# Redesigning a nanobody against plant SUI1

The target is a green plant homolog of the protein translation factor SUI1.

Target sequence: MSDLSAQTPSAFDPFADANAGDSGAGAKDYVHVRVQQRNGRKCLTTVQGLKKEFSYNKILKDLKKEFCCNGTVVQDPELGQVIQLQGDQRKNVSTFLIQAGIVKKEYIKIHGF

The binder is a nanobody, numbered sequentially rather than by an antibody convention.

Starting sequence: QVQLVESGGGLVQAGGSLRLSCAASGRIDSIYVMGWFRQAPGKERDIVAAISWSGDRTYYADSVKGRFTISRDNAKNTVYLQMNSLKPEDTAVYYCNAGAFYGGSWYPLESWGQGTQVTVSS

In silico complex, binder last:
């Protein structure tokens, strides 16, 4: 099948340390990553609590591309915008958000079924 | 909630200089990286330079390294782009925004300003 040498991205993220750095003070709002079982064996992953100022559509577009899954942003009267991804993407989306510096690791909570 | 307003553009001859300003009207969360972008007609909006909240980390696109300098003044809630040795290919609308930068992609705040036009004549 694929015997490609390991793909080493030529671009690296010059802000990797800054993404992990100065952002922890004061914020108490958590991002919640949950799985909801749908009919049958299908499930959805939901992401709740991202900062409202972010472009959720840009984040969603890249999540769908990266994880090869469907997804949408839904509006909830109490929770605001919630990202939904098809399948159990809890680990994938949590890793992405932390590495991108969109959420600090200590402010993300991953929930079970 | 955060509004960013660009200014300082204009018409300048090649070899000249301009200083762009990006004023924020609200509080900027320290998680955000601040960036300058440009968009020439028919092209996508590309990152030009970025600066961390603390100011200790910067990024420059290869096409502007050595000519442009990004800086910030947290007391004035303002980010600057000093553009020296301008070339006709620097002609574009320049925007600032905040967000996250990861894996070669920018994850911007939802709102963009109107931008400021920079035109470099030969």
């Amino acid at each position: 099948m694929s015997d490609l040498s390991a793909q080493t991205p030529s671009a690296f993220d010059p802000f990797a340390d800054a993404n992990a750095g100065d952002s922890g003070a004061g914020a108490k709002d958590y991002v919640h990553v949950r799985v909801q079982q749908r009919n049958g064996r299908k499930c959805l992953t939901t992401v709740q609590g991202l900062k409202k100022e972010f472009s959720y559509n840009k984040i969603l577009k890249d999540l769908k591309k990266e994880f090869c899954c469907n997804g949408t942003v839904v509006q909830d009267p109490e929770l605001g915008q919630v990202i939904q991804l098809q399948g159990d993407q809890r680990k994938n989306v949590s890793t992405f958000l932390i590495q991108a510096g969109i959420v600090k690791k200590e402010y993300i909570k991953i929930h079970g079924f | 909630q955060v509004q960013l307003v660009e200014s300082g553009g204009g018409l300048v001859q090649a070899g000249g200089s301009l200083r762009l300003s990006c004023a924020a009207s609200g509080r900027i969360d320290s998680i955000y990286v601040m960036g300058w972008f440009r968009q020439a007609p028919g092209k996508e909006r590309d990152i030009v330079a970025a600066i961390s909240w603390s100011g200790d980390r910067t990024y420059y696109a290869d096409s502007v390294k050595g000519r442009f300098t990004i800086s910030r003044d947290n007391a004035k809630n303002t980010v600057y782009l000093q553009m020296n040795s301008l070339k006709p290919e620097d002609t574009a609308v320049y925007y600032c925004n905040a967000g996250a930068f990861y894996g070669g992609s920018w994850y911007p705040l939802e709102s963009w300003g109107q931008g400021t036009q920079v035109t470099v004549s030969s």

The site combines a helical surface, including target Ile59, Asp62 and Phe96, with a loop running from Lys51 to Ser55. The nanobody's CDR3 lies across both, while CDR1 and CDR2 also reach the region around target Phe15. All structures and binding effects described here come from computation, not experiment. Each round alters the template, meaning the best design so far, and is compared with it.

## Round 1: Y107I

The Y107I variant is predicted to be a much weaker binder. In CDR3, Tyr107 packs against target Lys58, Ile59, Asp62, Phe96 and Ile102 and hydrogen bonds to Asp62. Isoleucine is hydrophobic but lacks the reach and the hydroxyl, which probably explains why no reliable pose emerges. The template keeps tyrosine.

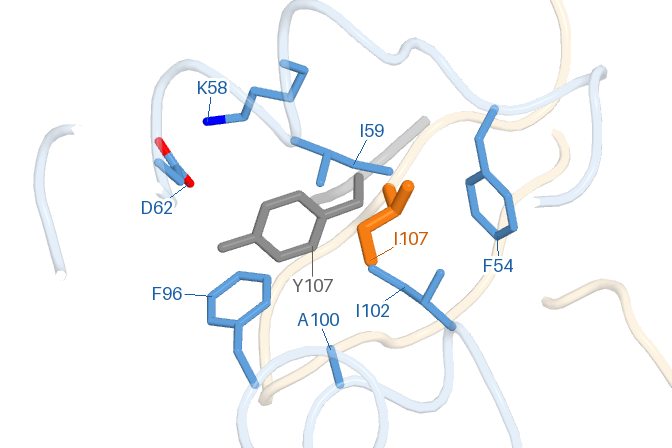
Y107I overlaid on the template pose near target Ile59, Asp62 and Phe96, with the old side chain gray, the new one orange and target residues blue. In every panel, a dashed line is a polar contact in that particular model; some don't hold up in repeat predictions, and the text doesn't count them.

## Round 2: Y32H, I51L, Y107H and P108G

These substitutions presumably make the binder far inferior to the template, and they are dropped. Binder Tyr32 packs on target Lys51 and Phe54 and hydrogen bonds to Glu53, Pro108 makes a backbone hydrogen bond with Ser55, and Ile51 only grazes Phe15. Histidines shorten both tyrosines, and glycine loosens CDR3. The variant cannot be placed with confidence, nor any single change blamed.

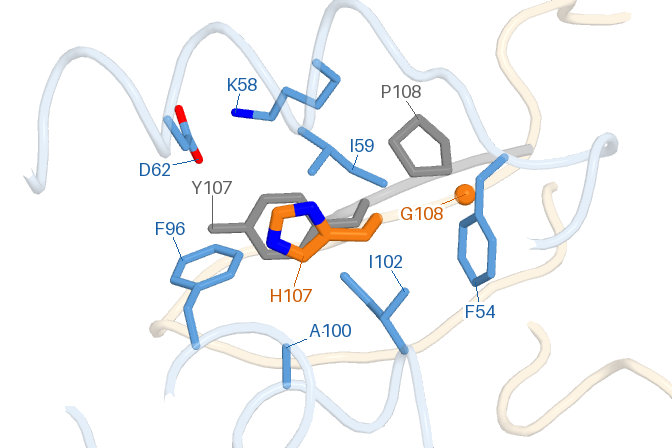
Y107H and P108G overlaid on the template pose beside target Lys58, Asp62 and Phe96.

## Round 3: S30R, Y32A, W106R and E110D

This set sharply weakens predicted affinity and is discarded. Binder Ser30 and Trp106 are peripheral, but Y32A removes a packing ring, and E110D shortens a residue that hydrogen bonds to target Ser55. Arg106 might also repel nearby target Lys58. The pose is too uncertain to separate these possibilities.

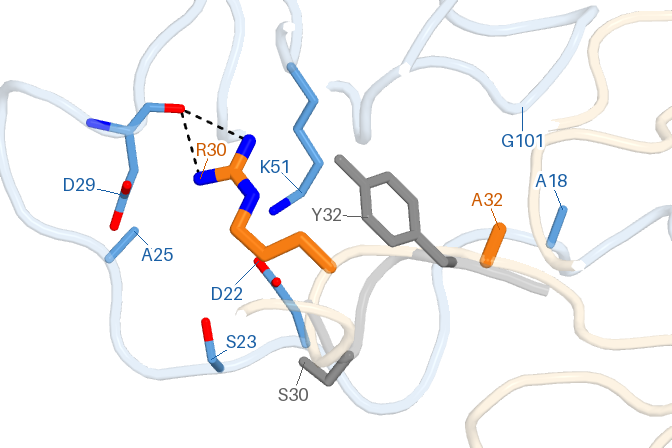
S30R and Y32A with target Asp22, Ser23 and Lys51.

## Round 4: I31T, F101W, Y107F and P108Q

With these substitutions, the binder is expected to bind much worse, so the template stands. Binder Ile31 packs on target Lys51, and Phe101 on Phe15. The former becomes more polar and the latter larger, while position 107 loses its hydroxyl and position 108 its rigid ring. No dependable pose results, and the hydroxyl's own contribution remains unresolved.

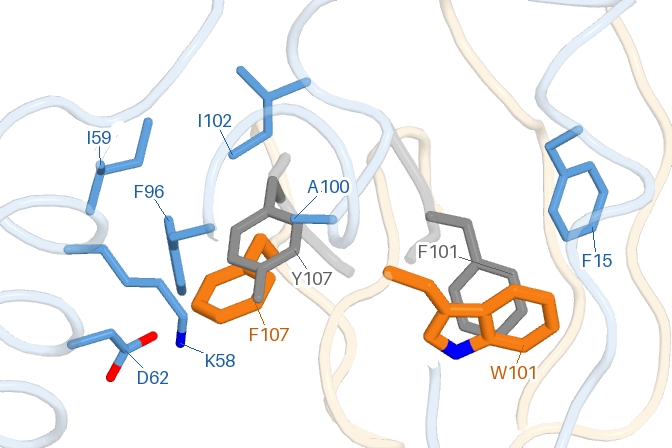
Y107F and F101W with target Phe15, Asp62 and Phe96.

## Round 5: I31T, R57K, Y59I and F101S

Modelling suggests that this combination greatly loosens binding, and it is set aside. Binder Arg57, Tyr59 and Phe101 all pack on target Phe15, and Arg57 forms a salt bridge with Asp17. Lysine preserves the charge, but losing the aromatic rings plausibly strips cover from Phe15. The variant's placement is uncertain, and I31T could also contribute.

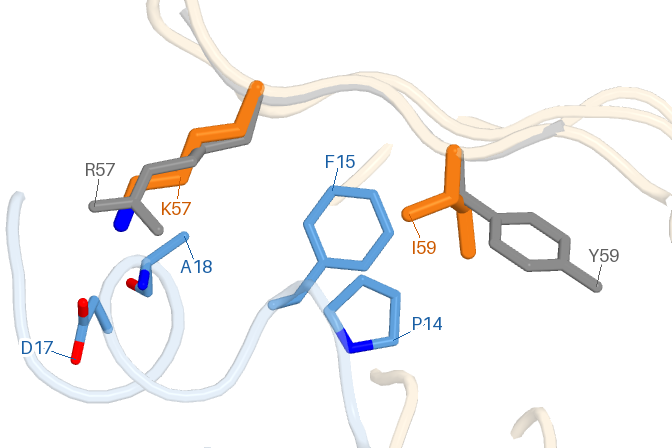
R57K and Y59I overlaid on the template pose near target Pro14, Phe15 and Asp17.

## Round 6: Y102L

The Y102L variant appears, by prediction, to bind far more weakly. Tyr102, in CDR3, rests on target Phe96, Gln99 and Ala100 and hydrogen bonds to Gln99. Leucine gives no trustworthy pose, perhaps because this spot needs a longer side chain with a polar end. It is not retained.

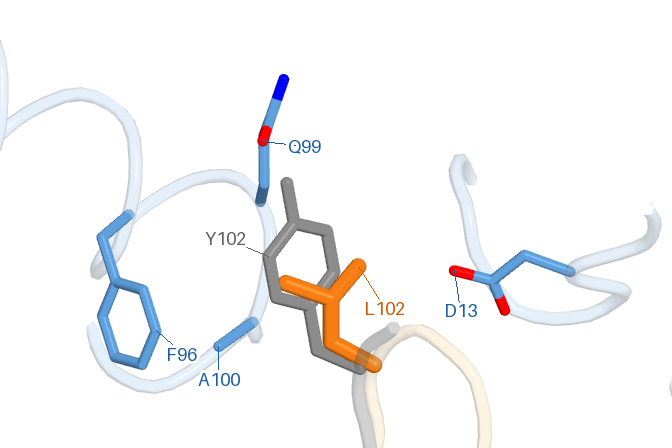
Y102L beside target Phe96, Gln99 and Ala100.

## Round 7: I31V

I31V presumably leaves the binder inferior to the template. Valine is just one methylene smaller and may pack less well from CDR1 against the aliphatic stem of target Lys51. With the variant's pose unsettled, that explanation is tentative. Isoleucine stays.

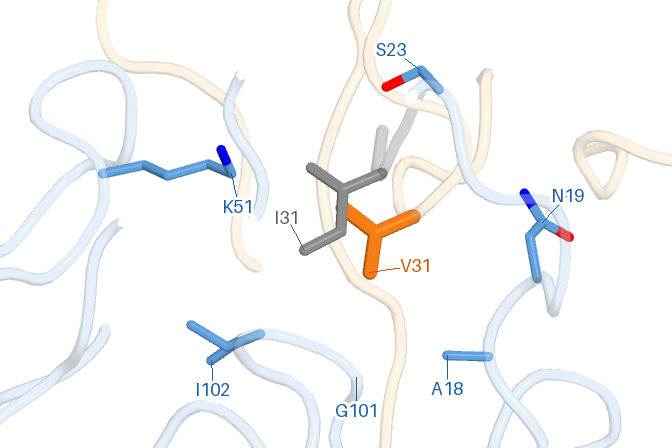
I31V near target Lys51, Gly101 and Ile102.

## Round 8: Y102W

Y102W lowers predicted affinity, though less severely than leucine does. Tryptophan offers a broad face for target Phe96, but its hydrogen bond donor sits differently from the tyrosine hydroxyl and may miss Gln99. The pose is again doubtful, and aromatic character alone seems insufficient. The template is unchanged.

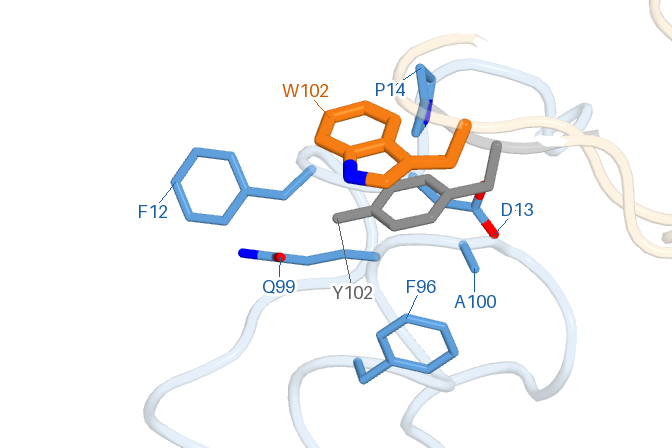
Y102W with target Phe96, Gln99 and Ala100.

## Round 9: I51F

With I51F, the binder is expected to bind worse, and no convincing pose is found. Ile51, in CDR2, hardly meets target Phe15, so its contacts do not explain the loss. This position usually faces the nanobody core, where a larger ring might disturb the loop. The substitution is dropped.

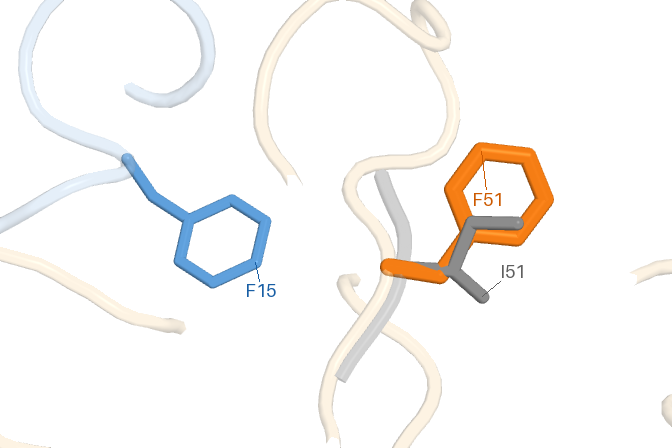
I51F overlaid on the template pose next to target Phe15.

## Round 10: V33Y

The model suggests that V33Y loosens binding. Val33, in CDR1, packs on target Phe15 alongside several other binder residues. A much larger tyrosine may crowd this cluster, although the variant docks too uncertainly to show it. Valine remains in the template.

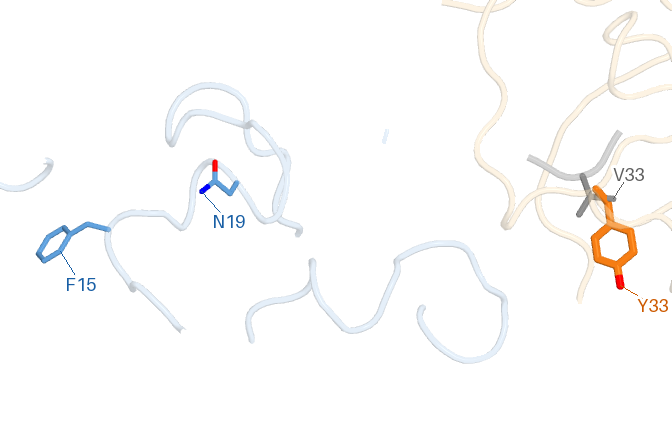
V33Y near target Phe15 and Asn19.

## Round 11: D29P

The D29P variant is modelled as a much weaker binder and is discarded. Asp29, in CDR1, forms a salt bridge with target Lys51. Proline removes the charge and restricts the backbone, and either effect could account for the lack of a credible pose.

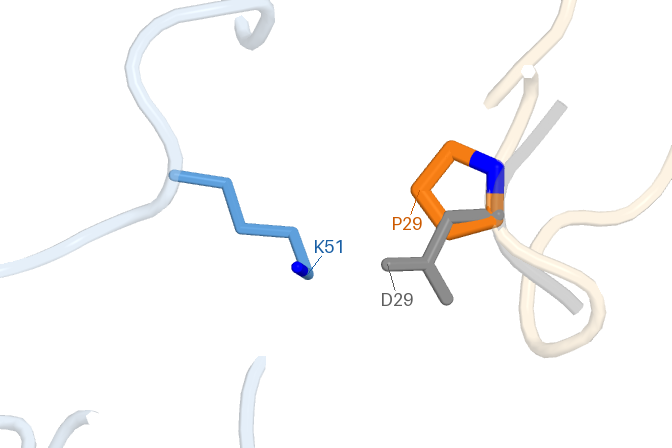
D29P overlaid on the template pose beside target Lys51.

## Round 12: E110G

E110G presumably makes the binder superior to the template. Glu110, in CDR3, makes a backbone hydrogen bond with target Glu53 and also packs on and hydrogen bonds to Ser55. Glycine keeps only the backbone bond, and the pose shifts. Binder Tyr107 gains packing on target Phe54, Leu109 reaches Lys51, and Asp29 switches its salt bridge from Lys51 to Lys104. Binder Pro108 loses its bond to Ser55 and its packing on Lys58.

Removing the side chain may let CDR3 settle more comfortably against the target loop, so that surrendering contacts pays off. This variant becomes the template.

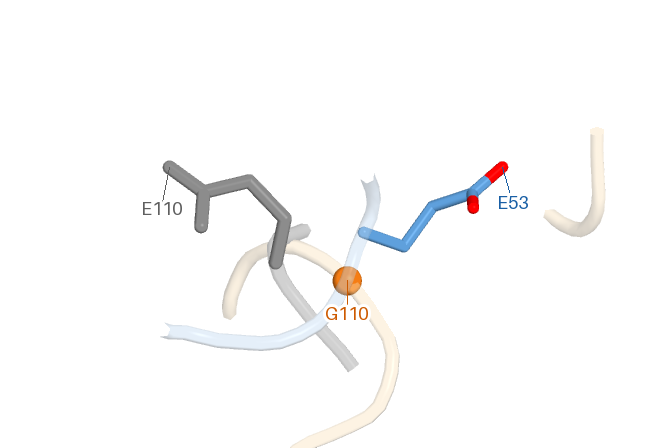
E110G beside target Glu53, with the old binder laid onto the new pose.

## Round 13: Y59T, S105Y, Y107V and L109D

These substitutions greatly reduce predicted affinity and are not kept. Binder Ser105 hydrogen bonds to target Lys58, and Leu109 packs on Lys51, Glu53 and Phe54. The variant enlarges the serine, puts an acid near Glu53 and shrinks the tyrosines that cover Phe15 and the helical surface. Any of these could underlie its poorly defined pose.

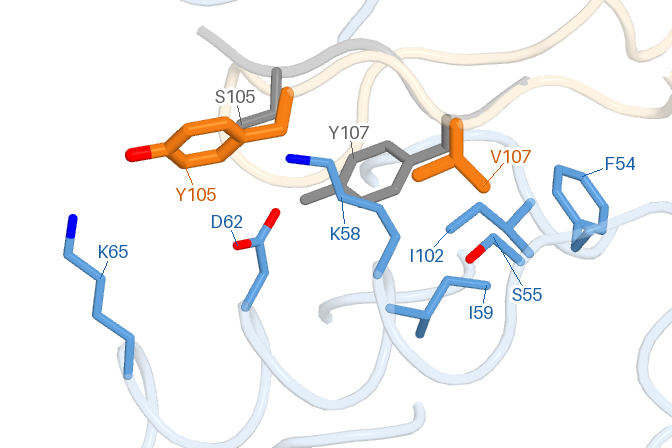
Y107V and S105Y overlaid on the template pose near target Lys58, Ile59 and Asp62.

## Round 14: R57Y

With R57Y, binding is expected to be far worse. In this template, CDR2 residue Arg57 packs on target Pro9 and Phe15. A rigid, neutral ring may suit this acidic stretch of the target less than a flexible cation, but no firm pose supports that inference. Arginine stays.

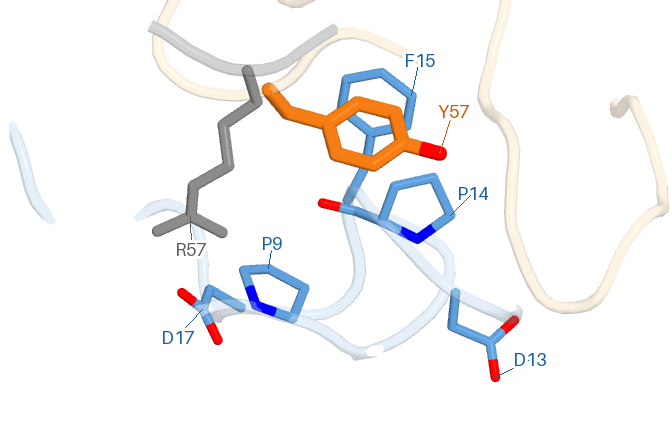
R57Y overlaid on the template pose near target Pro9, Phe15 and Asp17.

## Round 15: G103R

The modelled complex suggests that G103R tightens binding. Gly103, in CDR3, offers only a backbone hydrogen bond to target Asp13. Arginine instead forms a salt bridge with Glu66 on the helical surface. Its length and positive charge probably bring the gain by reaching an acid that glycine cannot. The substitution joins the template.

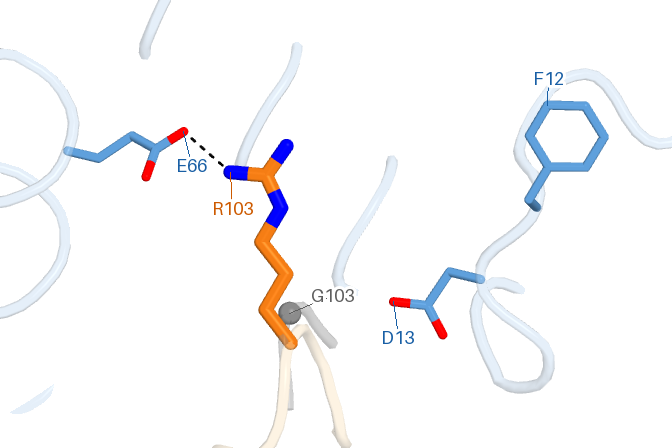
G103R with target Phe12, Asp13 and Glu66.

## Round 16: V33I, S54D, A100G and Y102R

This variant is predicted to be a stronger binder and becomes the template. Arg102 preserves the tyrosine's packing on target Phe96, Gln99 and Ala100 and its hydrogen bond to Gln99, while giving up Asp13 and adding a salt bridge to Glu66. It has the reach and polar end that leucine lacks, and more flexibility than tryptophan.

The pose shifts, with binder Gly100 only brushing the target, Phe101 gaining a backbone hydrogen bond with target Ala100, and Tyr107 packing on that same alanine. Binder Ile33, Ala50 and Tyr59 no longer pack on target Phe15, and Arg57 loses its salt bridge with Asp17. Binder position 54 has no lasting contact before or after. Arg102 is an appealing explanation, but the gain belongs to the whole set.

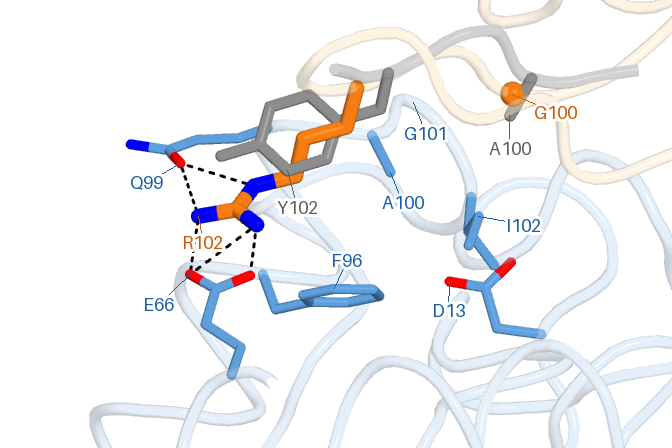
Y102R and A100G with target Glu66, Phe96, Gln99 and Ala100.

## Round 17: G100M

G100M presumably makes the binder far inferior to the template. Binder Gly100 lies just against target Phe54, Ala100 and Gly101. The variant has no reliable pose, possibly because this gap admits alanine or glycine but not a long methionine. Glycine is kept.

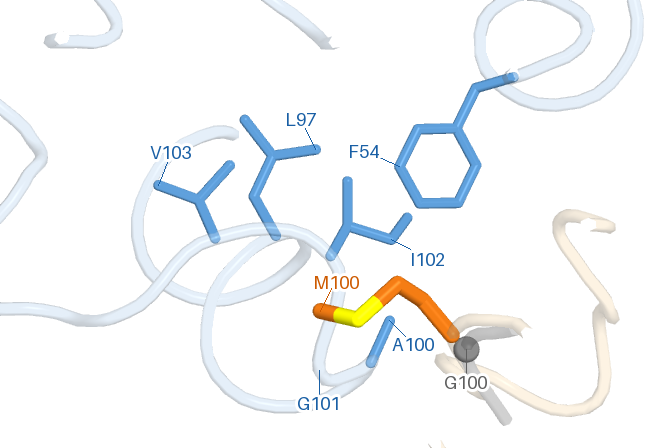
G100M overlaid on the template pose near target Phe54, Ala100 and Gly101.

## Round 18: G110N

G110N strongly weakens predicted affinity and is dropped. The pose shifts, Asn110 loses the backbone hydrogen bond with target Glu53, and binder Tyr107 loses its packing on Phe54. Since glycine also outperforms glutamate here, a side chain seems to hinder the fit even when it is uncharged.

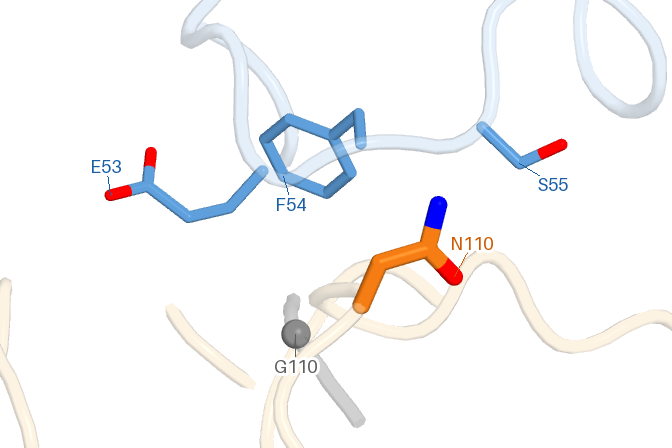
G110N beside target Glu53, Phe54 and Ser55.

## The final design

The best design is the round 16 variant, carrying V33I, S54D, A100G, Y102R, G103R and E110G. It is predicted to bind far better than the start, although its modelled interface is only moderately confident.

Final sequence: QVQLVESGGGLVQAGGSLRLSCAASGRIDSIYIMGWFRQAPGKERDIVAAISWDGDRTYYADSVKGRFTISRDNAKNTVYLQMNSLKPEDTAVYYCNAGGFRRGSWYPLGSWGQGTQVTVSS

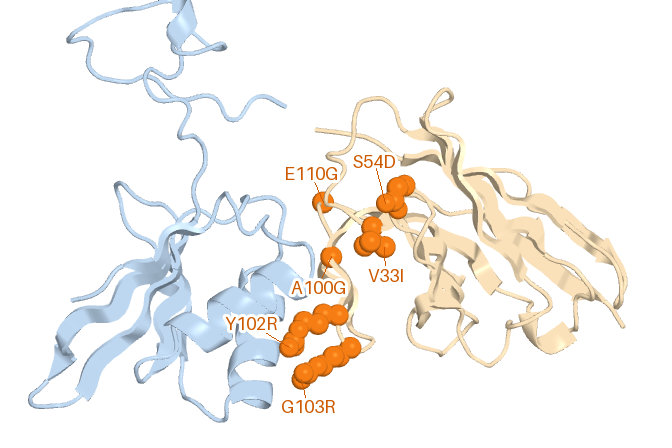
The final complex, with the target pale blue, the binder pale orange and side chains that differ from the start as orange spheres.

## What this target wants from a binder

The predictions favor an interface carried mainly by CDR3. Binder position 107 suits tyrosine, which spans target Phe54, Ile59, Phe96 and Ile102 and hydrogen bonds to Asp62. Positions 102 and 103 suit arginines directed at target Glu66, with the evidence isolated only for 103. Glycine at 110 and a small residue at 100 appear to leave room for backbone hydrogen bonds from binder 110 to target Glu53 and from binder 101 to target Ala100.

Hydrophobic packing completes the site: binder Leu109 and Tyr32 rest on target Phe54, and Ile31 lies against Gly101, Val103 and Lys104. The predictions discourage shrinking positions 31 or 107, placing leucine or tryptophan at 102, and adding bulk at 100 or 110. On earlier templates, they also disfavor proline at 29 and aromatic rings at 33, 51 and 57.